# Antibody Fv designs against ferrous iron transport protein A

The target was ferrous iron transport protein A from Comamonadaceae, possibly a single domain of it: MRIHPEPLTTPSAAESSLSDLDVGVVGVVTRLQMPDAAAERGRVARLLELGFLPGETVRVLARGPAGGEPLAVRVGDATFALRSHEAQHVRVARLGDIHR

The starting Fv, numbered sequentially along each chain, was: VH: DVQLQESGPSLVKPSQTLSLTCSVTGDTINQPSWSWIRKFPGNRLEYMGYVGLFGNTTYNPSLKSRISITRDTSKNQYYLDLNSVTTEDTATYYCANVNLEYWGQGTLVTVSA VL: DIVLTQSPATLSVTPGNSVSLSCRASQSVIWILHWYQQKSHESPRLLIKFTSQLVSGIPSRFSGSGSGTDFTLSINSVETEDFGMYFCQQDLFTPRTFGGGTKLEIK

Predicted complex (target, then binder):
Amino acid sequence: MRIHPEPLTTPSAAESSLSDLDVGVVGVVTRLQMPDAAAERGRVARLLELGFLPGETVRVLARGPAGGEPLAVRVGDATFALRSHEAQHVRVARLGDIHR
Amino acid sequence: DVQLQESGPSLVKPSQTLSLTCSVTGDTINQPSWSWIRKFPGNRLEYMGYVGLFGNTTYNPSLKSRISITRDTSKNQYYLDLNSVTTEDTATYYCANVNLEYWGQGTLVTVSA
Amino acid sequence: DIVLTQSPATLSVTPGNSVSLSCRASQSVIWILHWYQQKSHESPRLLIKFTSQLVSGIPSRFSGSGSGTDFTLSINSVETEDFGMYFCQQDLFTPRTFGGGTKLEIK
């Protein structure tokens, strides 16, 4: 039997939200933060469908012209316009900090 | 920052597979993934697809199942295979990083009997 | 697919004069729209990203503006090295698409 009992995350590198990632810095998704409110769980499900999966590379490409929102976020070769509170559900570690 | 160079045959016969190599040099630490783009006669550009850090791919639906993009990370080489070509695939082919900031010089591939 | 319509197709200008190139998207791309220059026998060169962000090393005579569906690339005091093709590219919708181009040529 094949079991993959992995913890959701490891604290081997500094973890932050995608919304705090400096523009241009490549991150790797560590996990999605589950919201308390049931209405917000649909937003996390949508992020998973868009490709924000643990192990995937992401980066903030630009911040919006007024107020710093929305964020232009790249995952794979796709770009999404996310508000900061949406991006906060995506937890990341910087690729340069993941040394093995 | 990074340099890209396409290589491969300049002439391919119809129904054959067009195969190109992108060789990447320079500082790739923040460049985990790579794309192919082509420019047809008449100046129309078409984004073809992408290969990510872990070998995952996405392709322009216009190419359907004819396209394959692969990588050999140990060589910093990225490969385009386009199957069953016709004269309509005659174009200049470019590789680029995923953000389309760094481009190779391009290679003209002619599909002709 | 998102269609980007560039106009005019050809723009003839005397060096020293200023020009504006138009890109219109079939649906709103918010501000996720980029501009490239391509001279004969060269690869595309990114000039402007995200509507108005000038790429490092690009002369300040280039600027970009717009939002939603209507975007403009402006070149103040065109120089002889500026002649060539200009393409807009939208980066919000899959597949990523390019405009048909505007040829900037000497008058």
């Amino acid at each position: 039997m094949r079991i993959h009992p992995e913890p959701l995350t490891t604290p081997s590198a500094a973890e932050s939200s995608l919304s705090d990632l400096d523009v241009g810095v490549v991150g790797v998704v560590t996990r999605l933060q589950m919201p308390d409110a049931a209405a917000e769980r649909g937003r996390v499900a949508r992020l998973l469908e868009l490709g924000f999966l643990p192990g995937e590379t992401v980066r903030v490409l630009a911040r919006g012209p007024a107020g710093g929102e929305p964020l232009a976020v790249r995952v794979g070769d796709a770009t999404f316009a996310l508000r900061s509170h949406e991006a906060q559900h995506v937890r990341v570690a910087r690729l340069g900090d993941i040394h093995r | 920052d990074v340099q890209l160079q396409e290589s491969g045959p300049s002439l391919v016969k119809p129904s054959q597979t067009l195969s190109l190599t992108c060789s990447v040099t320079g500082d790739t630490i923040n460049q985990p993934s790579w794309s192919w783009i082509r420019k047809f006669p008449g100046n129309r550009l078409e984004y073809m697809g992408y290969v990510g850090l872990f070998g995952n791919t996405t392709y322009n639906p216009s190419l359907k199942s004819r396209i394959s993009i692969t990588r050999d990370t140990s060589k910093n080489q990225y490969y385009l295979d386009l199957n069953s070509v016709t004269t309509e695939d005659t174009a200049t082919y470019y590789c680029a990083n995923v953000n389309l900031e760094y481009w190779g010089q391009g290679t003209l591939v002619t599909v002709s009997a | 697919d998102i269609v980007l319509t560039q106009s005019p197709a050809t723009l003839s200008v005397t060096p020293g004069n200023s020009v504006s190139l138009s890109c219109r998207a079939s649906q709103s791309v918010i501000w996720i729209l980029h501009w490239y220059q391509q001279k004969s026998h060269e690869s595309p060169r990114l000039l402007i990203k995200f509507t108005s962000q000038l790429v490092s090393g690009i002369p300040s005579r280039f600027s970009g503006s717009g939002s939603g569906t209507d975007f403009t690339l402006s070149i103040n005091s065109v120089e002889t090295e500026d002649f060539g093709m200009y393409f807009c590219q939208q980066d919000l919708f899959t597949p990523r698409t390019f405009g048909g181009g505007t040829k900037l040529e000497i008058k």

All structures and binding outcomes here were predicted by a computer model, not measured.

## 1. VH Y50F, VH L53I and VL F50Y

In the starting design, the first parent, VH Y50 lay against target G76 and D77, VH L53 against T57, and VL F50 against L61, A62 and A72. The candidate scored far below the parent. The model could not place it reliably. Although conservative, the edits removed a hydroxyl beside an acid and added one at a nonpolar patch, either of which could have hurt.

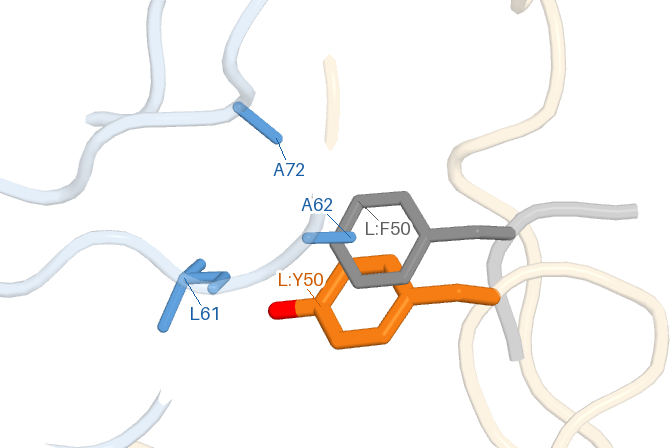
VL F50Y with target L61, A62 and A72; close-ups show the old side chain gray, the new one orange and the target blue. In every panel, a dashed line is a polar contact in that particular model; only those that persist from model to model count as bonds in the text.

## 2. VH T58Y and VL F50R

VH T58 hydrogen-bonded to target D77, while VL F50 covered L61, A62 and A72. Predicted affinity was much lower, and the binding geometry became uncertain. Arginine probably suited that greasy patch poorly, and tyrosine may have been too long to keep threonine's bond.

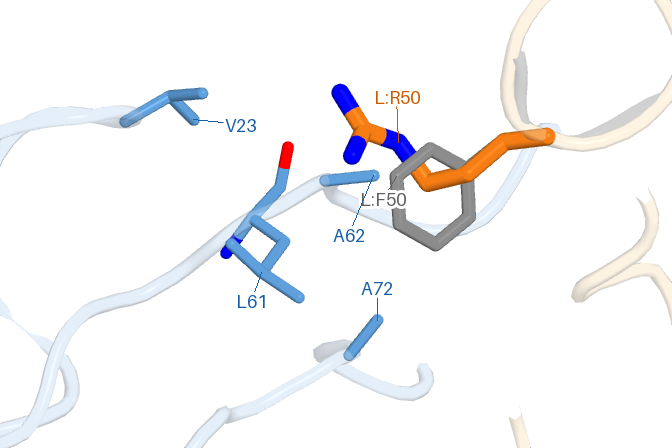
VL F50R, overlaid on the earlier design's pose, with target V23, L61, A62 and A72.

## 3. VH Y50D, VH L53V, VL T94S and VL R96S

VH Y50 rested on target G76 and D77, and VH L53 on T57. VL T94 grazed A78, and VL R96 sat near the likewise positive R74. This set scored far below the parent and yielded no dependable complex. Any relief from separating the arginines may have been outweighed by putting an acid beside target D77.

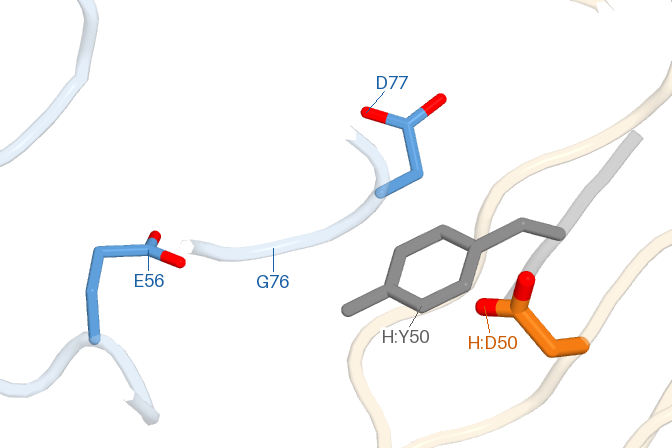
VH Y50D with target E56, G76 and D77.

## 4. VH F54I and VL I30P

VH F54 leaned on target G55, and VL I30 only brushed A81. Predicted affinity fell sharply, leaving the docking unresolved. Such modest contacts explained little, though proline could have distorted CDR-L1 just before VL W31, which touched a broad stretch of the target.

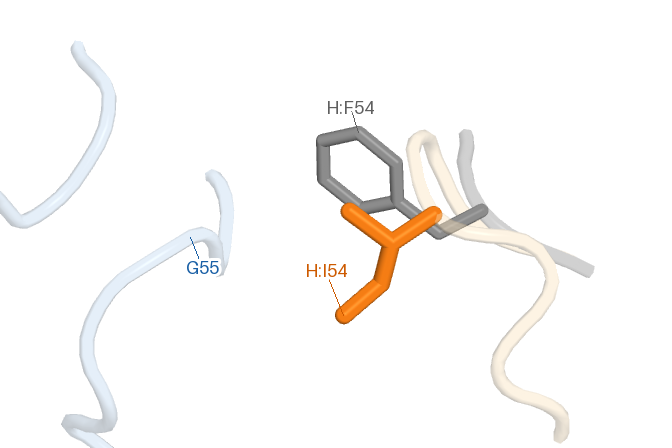
VH F54I with target G55.

## 5. VH P32L and VH Y50F

VH P32 contacted target V26, and VH Y50 contacted G76 and D77. The pair scored well below the parent, again without a trustworthy placement. VH Y50F had now appeared in two steep drops, hinting that the hydroxyl mattered, but it was never tested alone.

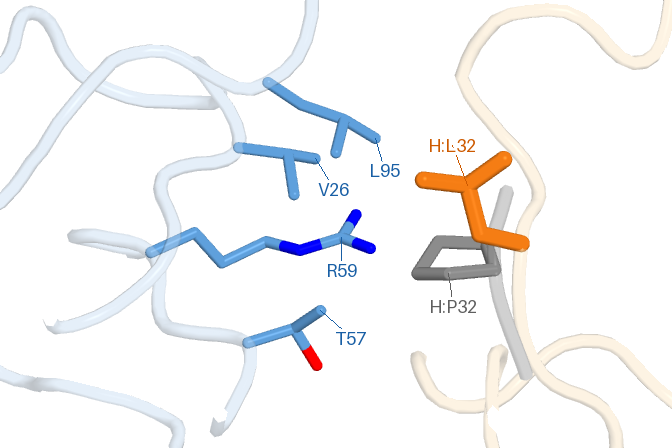
VH P32L with target V26, T57, R59 and L95.

## 6. VH F54L, VH N99D and VL W31Y

VH F54 touched target G55, VH N99 hydrogen-bonded to R74, and VL W31 spread over A62, G64, P65, P70 and A72. Predicted affinity was far higher, and this candidate became the parent.

VH D99 formed salt bridges with target R59 and R74, two strand arginines well matched by a carboxylate. VL Y31 kept a ring against A62 through P65 and against P70, and added hydrogen bonds to the backbone of A62, G64, P70 and A72, probably alternative partners for its hydroxyl. VL I30 gained contact with P70, while VH L54 only skimmed G55 and VH P32 lost V26. The new polar contacts likely drove the gain, though their shares could not be separated.

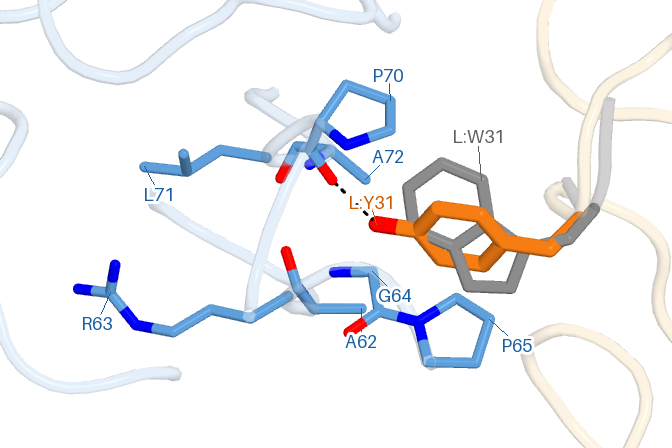
VL W31Y with target A62, R63, G64, P65, P70, L71 and A72.

## 7. VH Y50K, VH L53E and VL D91G

VH Y50 sat on target G76 and D77, and VH L53 now hardly reached T57. VL D91 made a salt bridge to R74 and a backbone hydrogen bond with T79. The candidate scored far below its parent and had no convincing orientation. Lysine might have paired with D77, but losing both a ring and a salt bridge plausibly cost more.

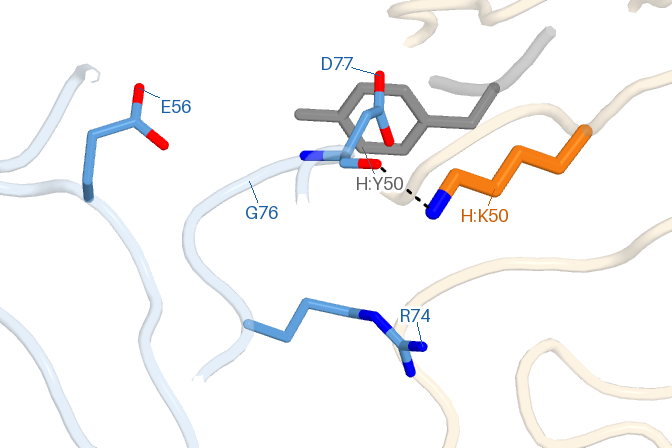
VH Y50K with target E56, R74, G76 and D77.

## 8. VH P32S and VL Y31H

VH P32 lightly touched target T57 and R59, whereas VL Y31 bonded to the backbone around G64 and P70. Predicted affinity dropped steeply, and the model settled on no clear complex. Histidine, though aromatic and polar, was probably too short to reach the same backbone groups.

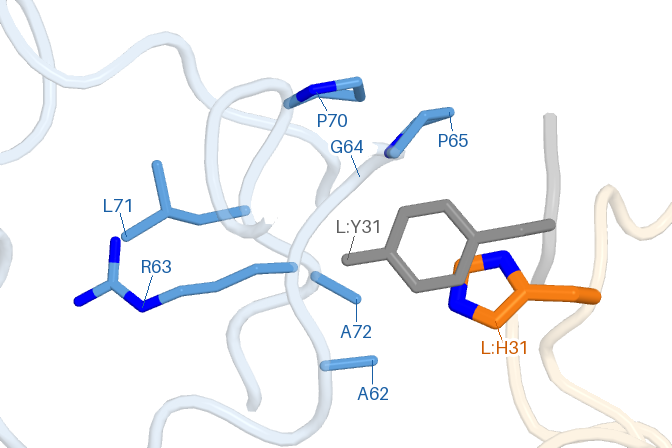
VL Y31H with target A62, R63, G64, P65, P70, L71 and A72.

## 9. VH L53I, VH D99E and VL D91Y

VH L53 grazed target T57, VH D99 paired with R59 and R74, and VL D91 engaged R74 and T79. Together the edits scored far below the parent, with the docking in doubt. One acid serving R74 had been lengthened and the other replaced by a bulky neutral ring, which likely disrupted the charge pairing.

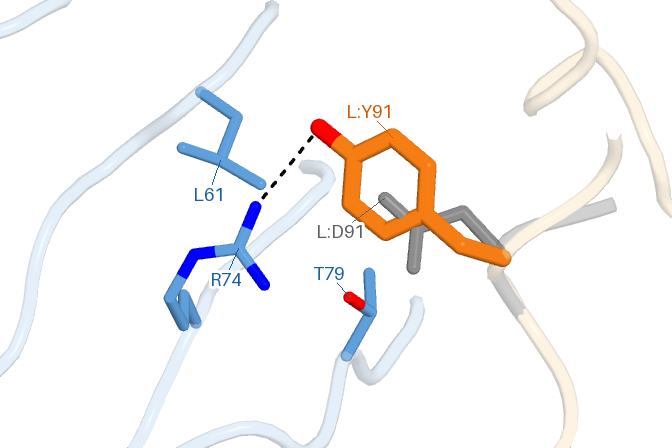
VL D91Y with target L61, R74 and T79.

## 10. VH L53I, VL I30M and VL Y31R

VH L53 had marginal contact with target T57, VL I30 rested on P70, and VL Y31 held the backbone around G64 and P70. Predicted affinity was much lower, and no reliable arrangement emerged. Arginine could donate hydrogen bonds, but perhaps fitted the target's prolines less well than a ring and brought positive charge near R63.

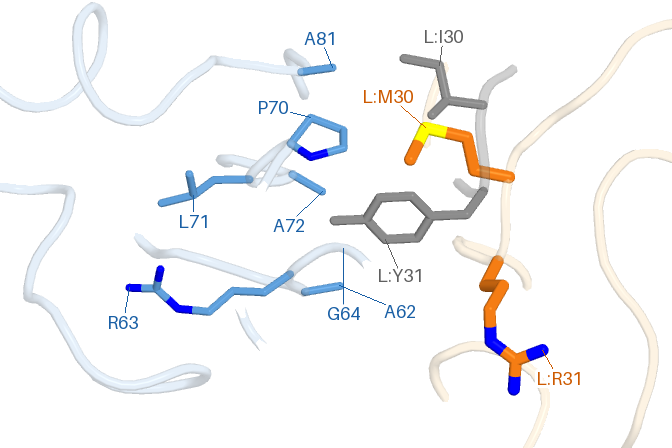
VL Y31R and I30M with target A62, R63, G64, P70, L71, A72 and A81.

## 11. VH Q31S and VH N56R

VH Q31 had no persistent target contact, and VH N56 just reached target E56. This candidate scored above the parent and replaced it. VH S31 also stayed clear of the target, while VH R56 brushed target L53 and E56. Attraction to the glutamate was a plausible reason, though such light contacts did not establish it.

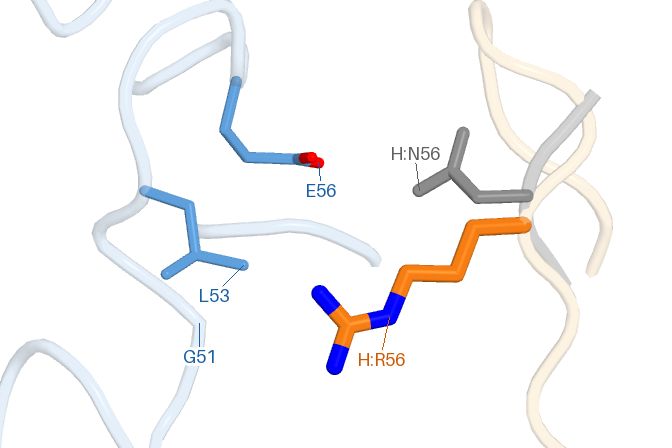
VH N56R with target G51, L53 and E56.

## 12. VH Y50L, VL Y31G and VL F50L

VH Y50 covered target G76 and D77, VL Y31 the surface around G64 and P70, and VL F50 the L61, A62 and A72 patch. Predicted affinity ended far lower, with no credible placement. Removing three rings at once probably stripped away too much packing, along with the side-chain hydrogen bonds of VL Y31.

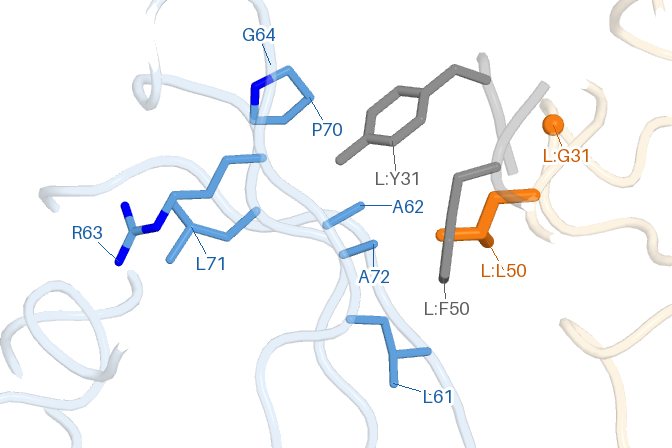
VL Y31G and F50L with target L61, A62, R63, G64, P70, L71 and A72.

## 13. VH V98I, VL Y31T, VL I32F and VL R96P

VH V98 contacted target R74 and D77, and VL Y31 bonded to the backbone around G64. VL I32 met A72 and T79, and VL R96 remained near R74. The result scored far below the parent and could not be docked with confidence. Threonine likely lacked tyrosine's reach, and the larger residues at VH 98 and VL 32 may have crowded the interface.

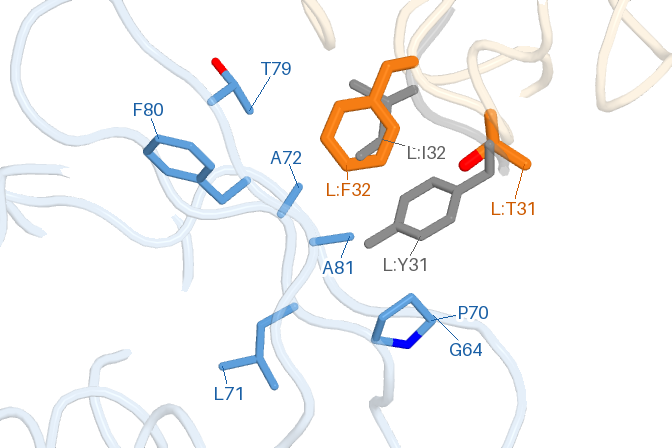
VL Y31T and I32F with target G64, P70, L71, A72, T79, F80 and A81.

## 14. VH P32N, VH S33N, VH L100F and VL F93V

None of the four original residues touched the target consistently. Predicted affinity was higher, making this the new parent. VH N32 grazed target I3, VH N33 grazed G76, and VH S31 now rested on R2; VH F100 and VL V93 made no lasting contact. These changes did not clearly explain the gain, although removing proline may have let CDR-H1 settle toward the target's N-terminus.

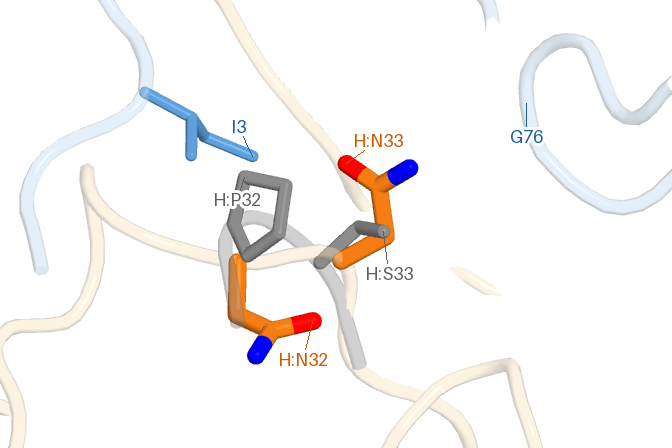
VH S33N and P32N with target I3 and G76.

## 15. VH S31A, VH L54G and VL Y31R

VH S31 lay against target R2, VH L54 had no regular partner, and VL Y31 retained its contacts around G64 and P70. The candidate scored a long way below the parent, and its position was unresolved. VL Y31R had now accompanied large losses with different companion edits, suggesting that arginine could not stand in for tyrosine.

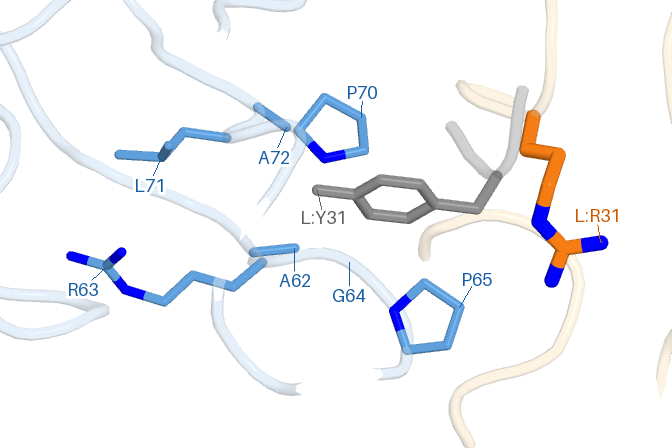
VL Y31R with target A62, R63, G64, P65, P70, L71 and A72.

## 16. VH S31H, VH D99Q and VL Y31W

VH S31 touched target R2, VH D99 bridged R59 and R74, and VL Y31 bonded to the backbone of A62, G64, P70 and A72. Predicted affinity was far lower, without a dependable structure. Tryptophan had been accommodated in the starting design, so a simple clash seemed less likely than the combined loss of tyrosine's hydroxyl and aspartate's charge.

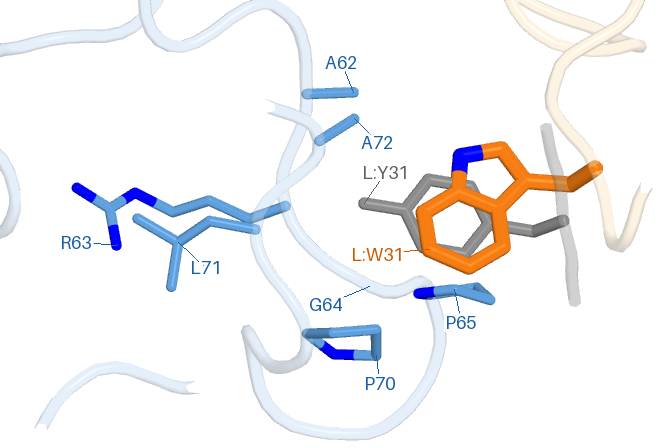
VL Y31W with target A62, R63, G64, P65, P70, L71 and A72.

## 17. VH D27N, VH Y50T, VH L53G and VL I30V

VH D27 skimmed target M1, VH Y50 covered G76 and D77, VH L53 now lay on H4, and VL I30 on P70. This candidate scored far below the parent, though it still had a modelled pose.

VH T50 kept only target D77, VH N27 and G53 had no stable partners, and VL V30 retained P70. Packing of VH S31 on R2 and VH Y47 on D77 disappeared. VH T58 gained a hydrogen bond to D77, VH V98 contact with R74, and VL L92 contact with F80. These apparently did not offset the thinner packing on the target's N-terminus and G76–D77 loop.

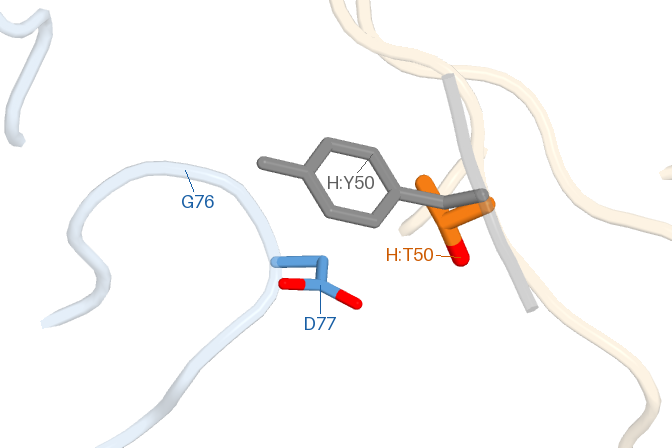
VH Y50T with target G76 and D77.

## The final design and what the target favored

Candidate 14 was the best overall, scoring far above the start with a confidently modelled interface. It carried VH Q31S, P32N, S33N, F54L, N56R, N99D and L100F, plus VL W31Y and F93V.

Final sequence: VH: DVQLQESGPSLVKPSQTLSLTCSVTGDTINSNNWSWIRKFPGNRLEYMGYVGLLGRTTYNPSLKSRISITRDTSKNQYYLDLNSVTTEDTATYYCANVDFEYWGQGTLVTVSA VL: DIVLTQSPATLSVTPGNSVSLSCRASQSVIYILHWYQQKSHESPRLLIKFTSQLVSGIPSRFSGSGSGTDFTLSINSVETEDFGMYFCQQDLVTPRTFGGGTKLEIK

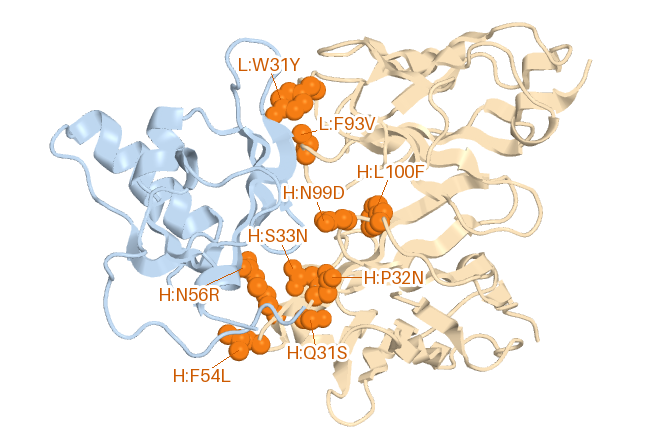
The final complex, with the target pale blue, the binder pale orange and side chains differing from the start as orange spheres.

Every candidate combined edits, so preferences at single positions remained inferences. The predictions favored aspartates at VH 99 and VL 91 against target R74, with VH D99 also reaching R59. They favored tyrosine at VL 31, supplying both a ring and backbone hydrogen bonds around target G64 and P70. Nonpolar VL I30, I32 and F50 covered target P70, A72, T79, L61 and A62.

Target D77 was enclosed by VH Y47, Y50, T58 and V98, with Y47 hydrogen-bonding to it and tyrosine favored over every replacement tried at VH 50. At the rim, VH R56 formed a salt bridge with target E56 in the final model, while VH S31 and L53 rested on R2 and H4.

The predictions argued against altering either aspartate or replacing VL Y31, VL F50 or VH Y50, even conservatively. Candidates that removed VL R96 also scored far lower, despite its like charge beside target R74. With the core contacts in place, the modelled gains came from editing residues that had little or no contact with the target.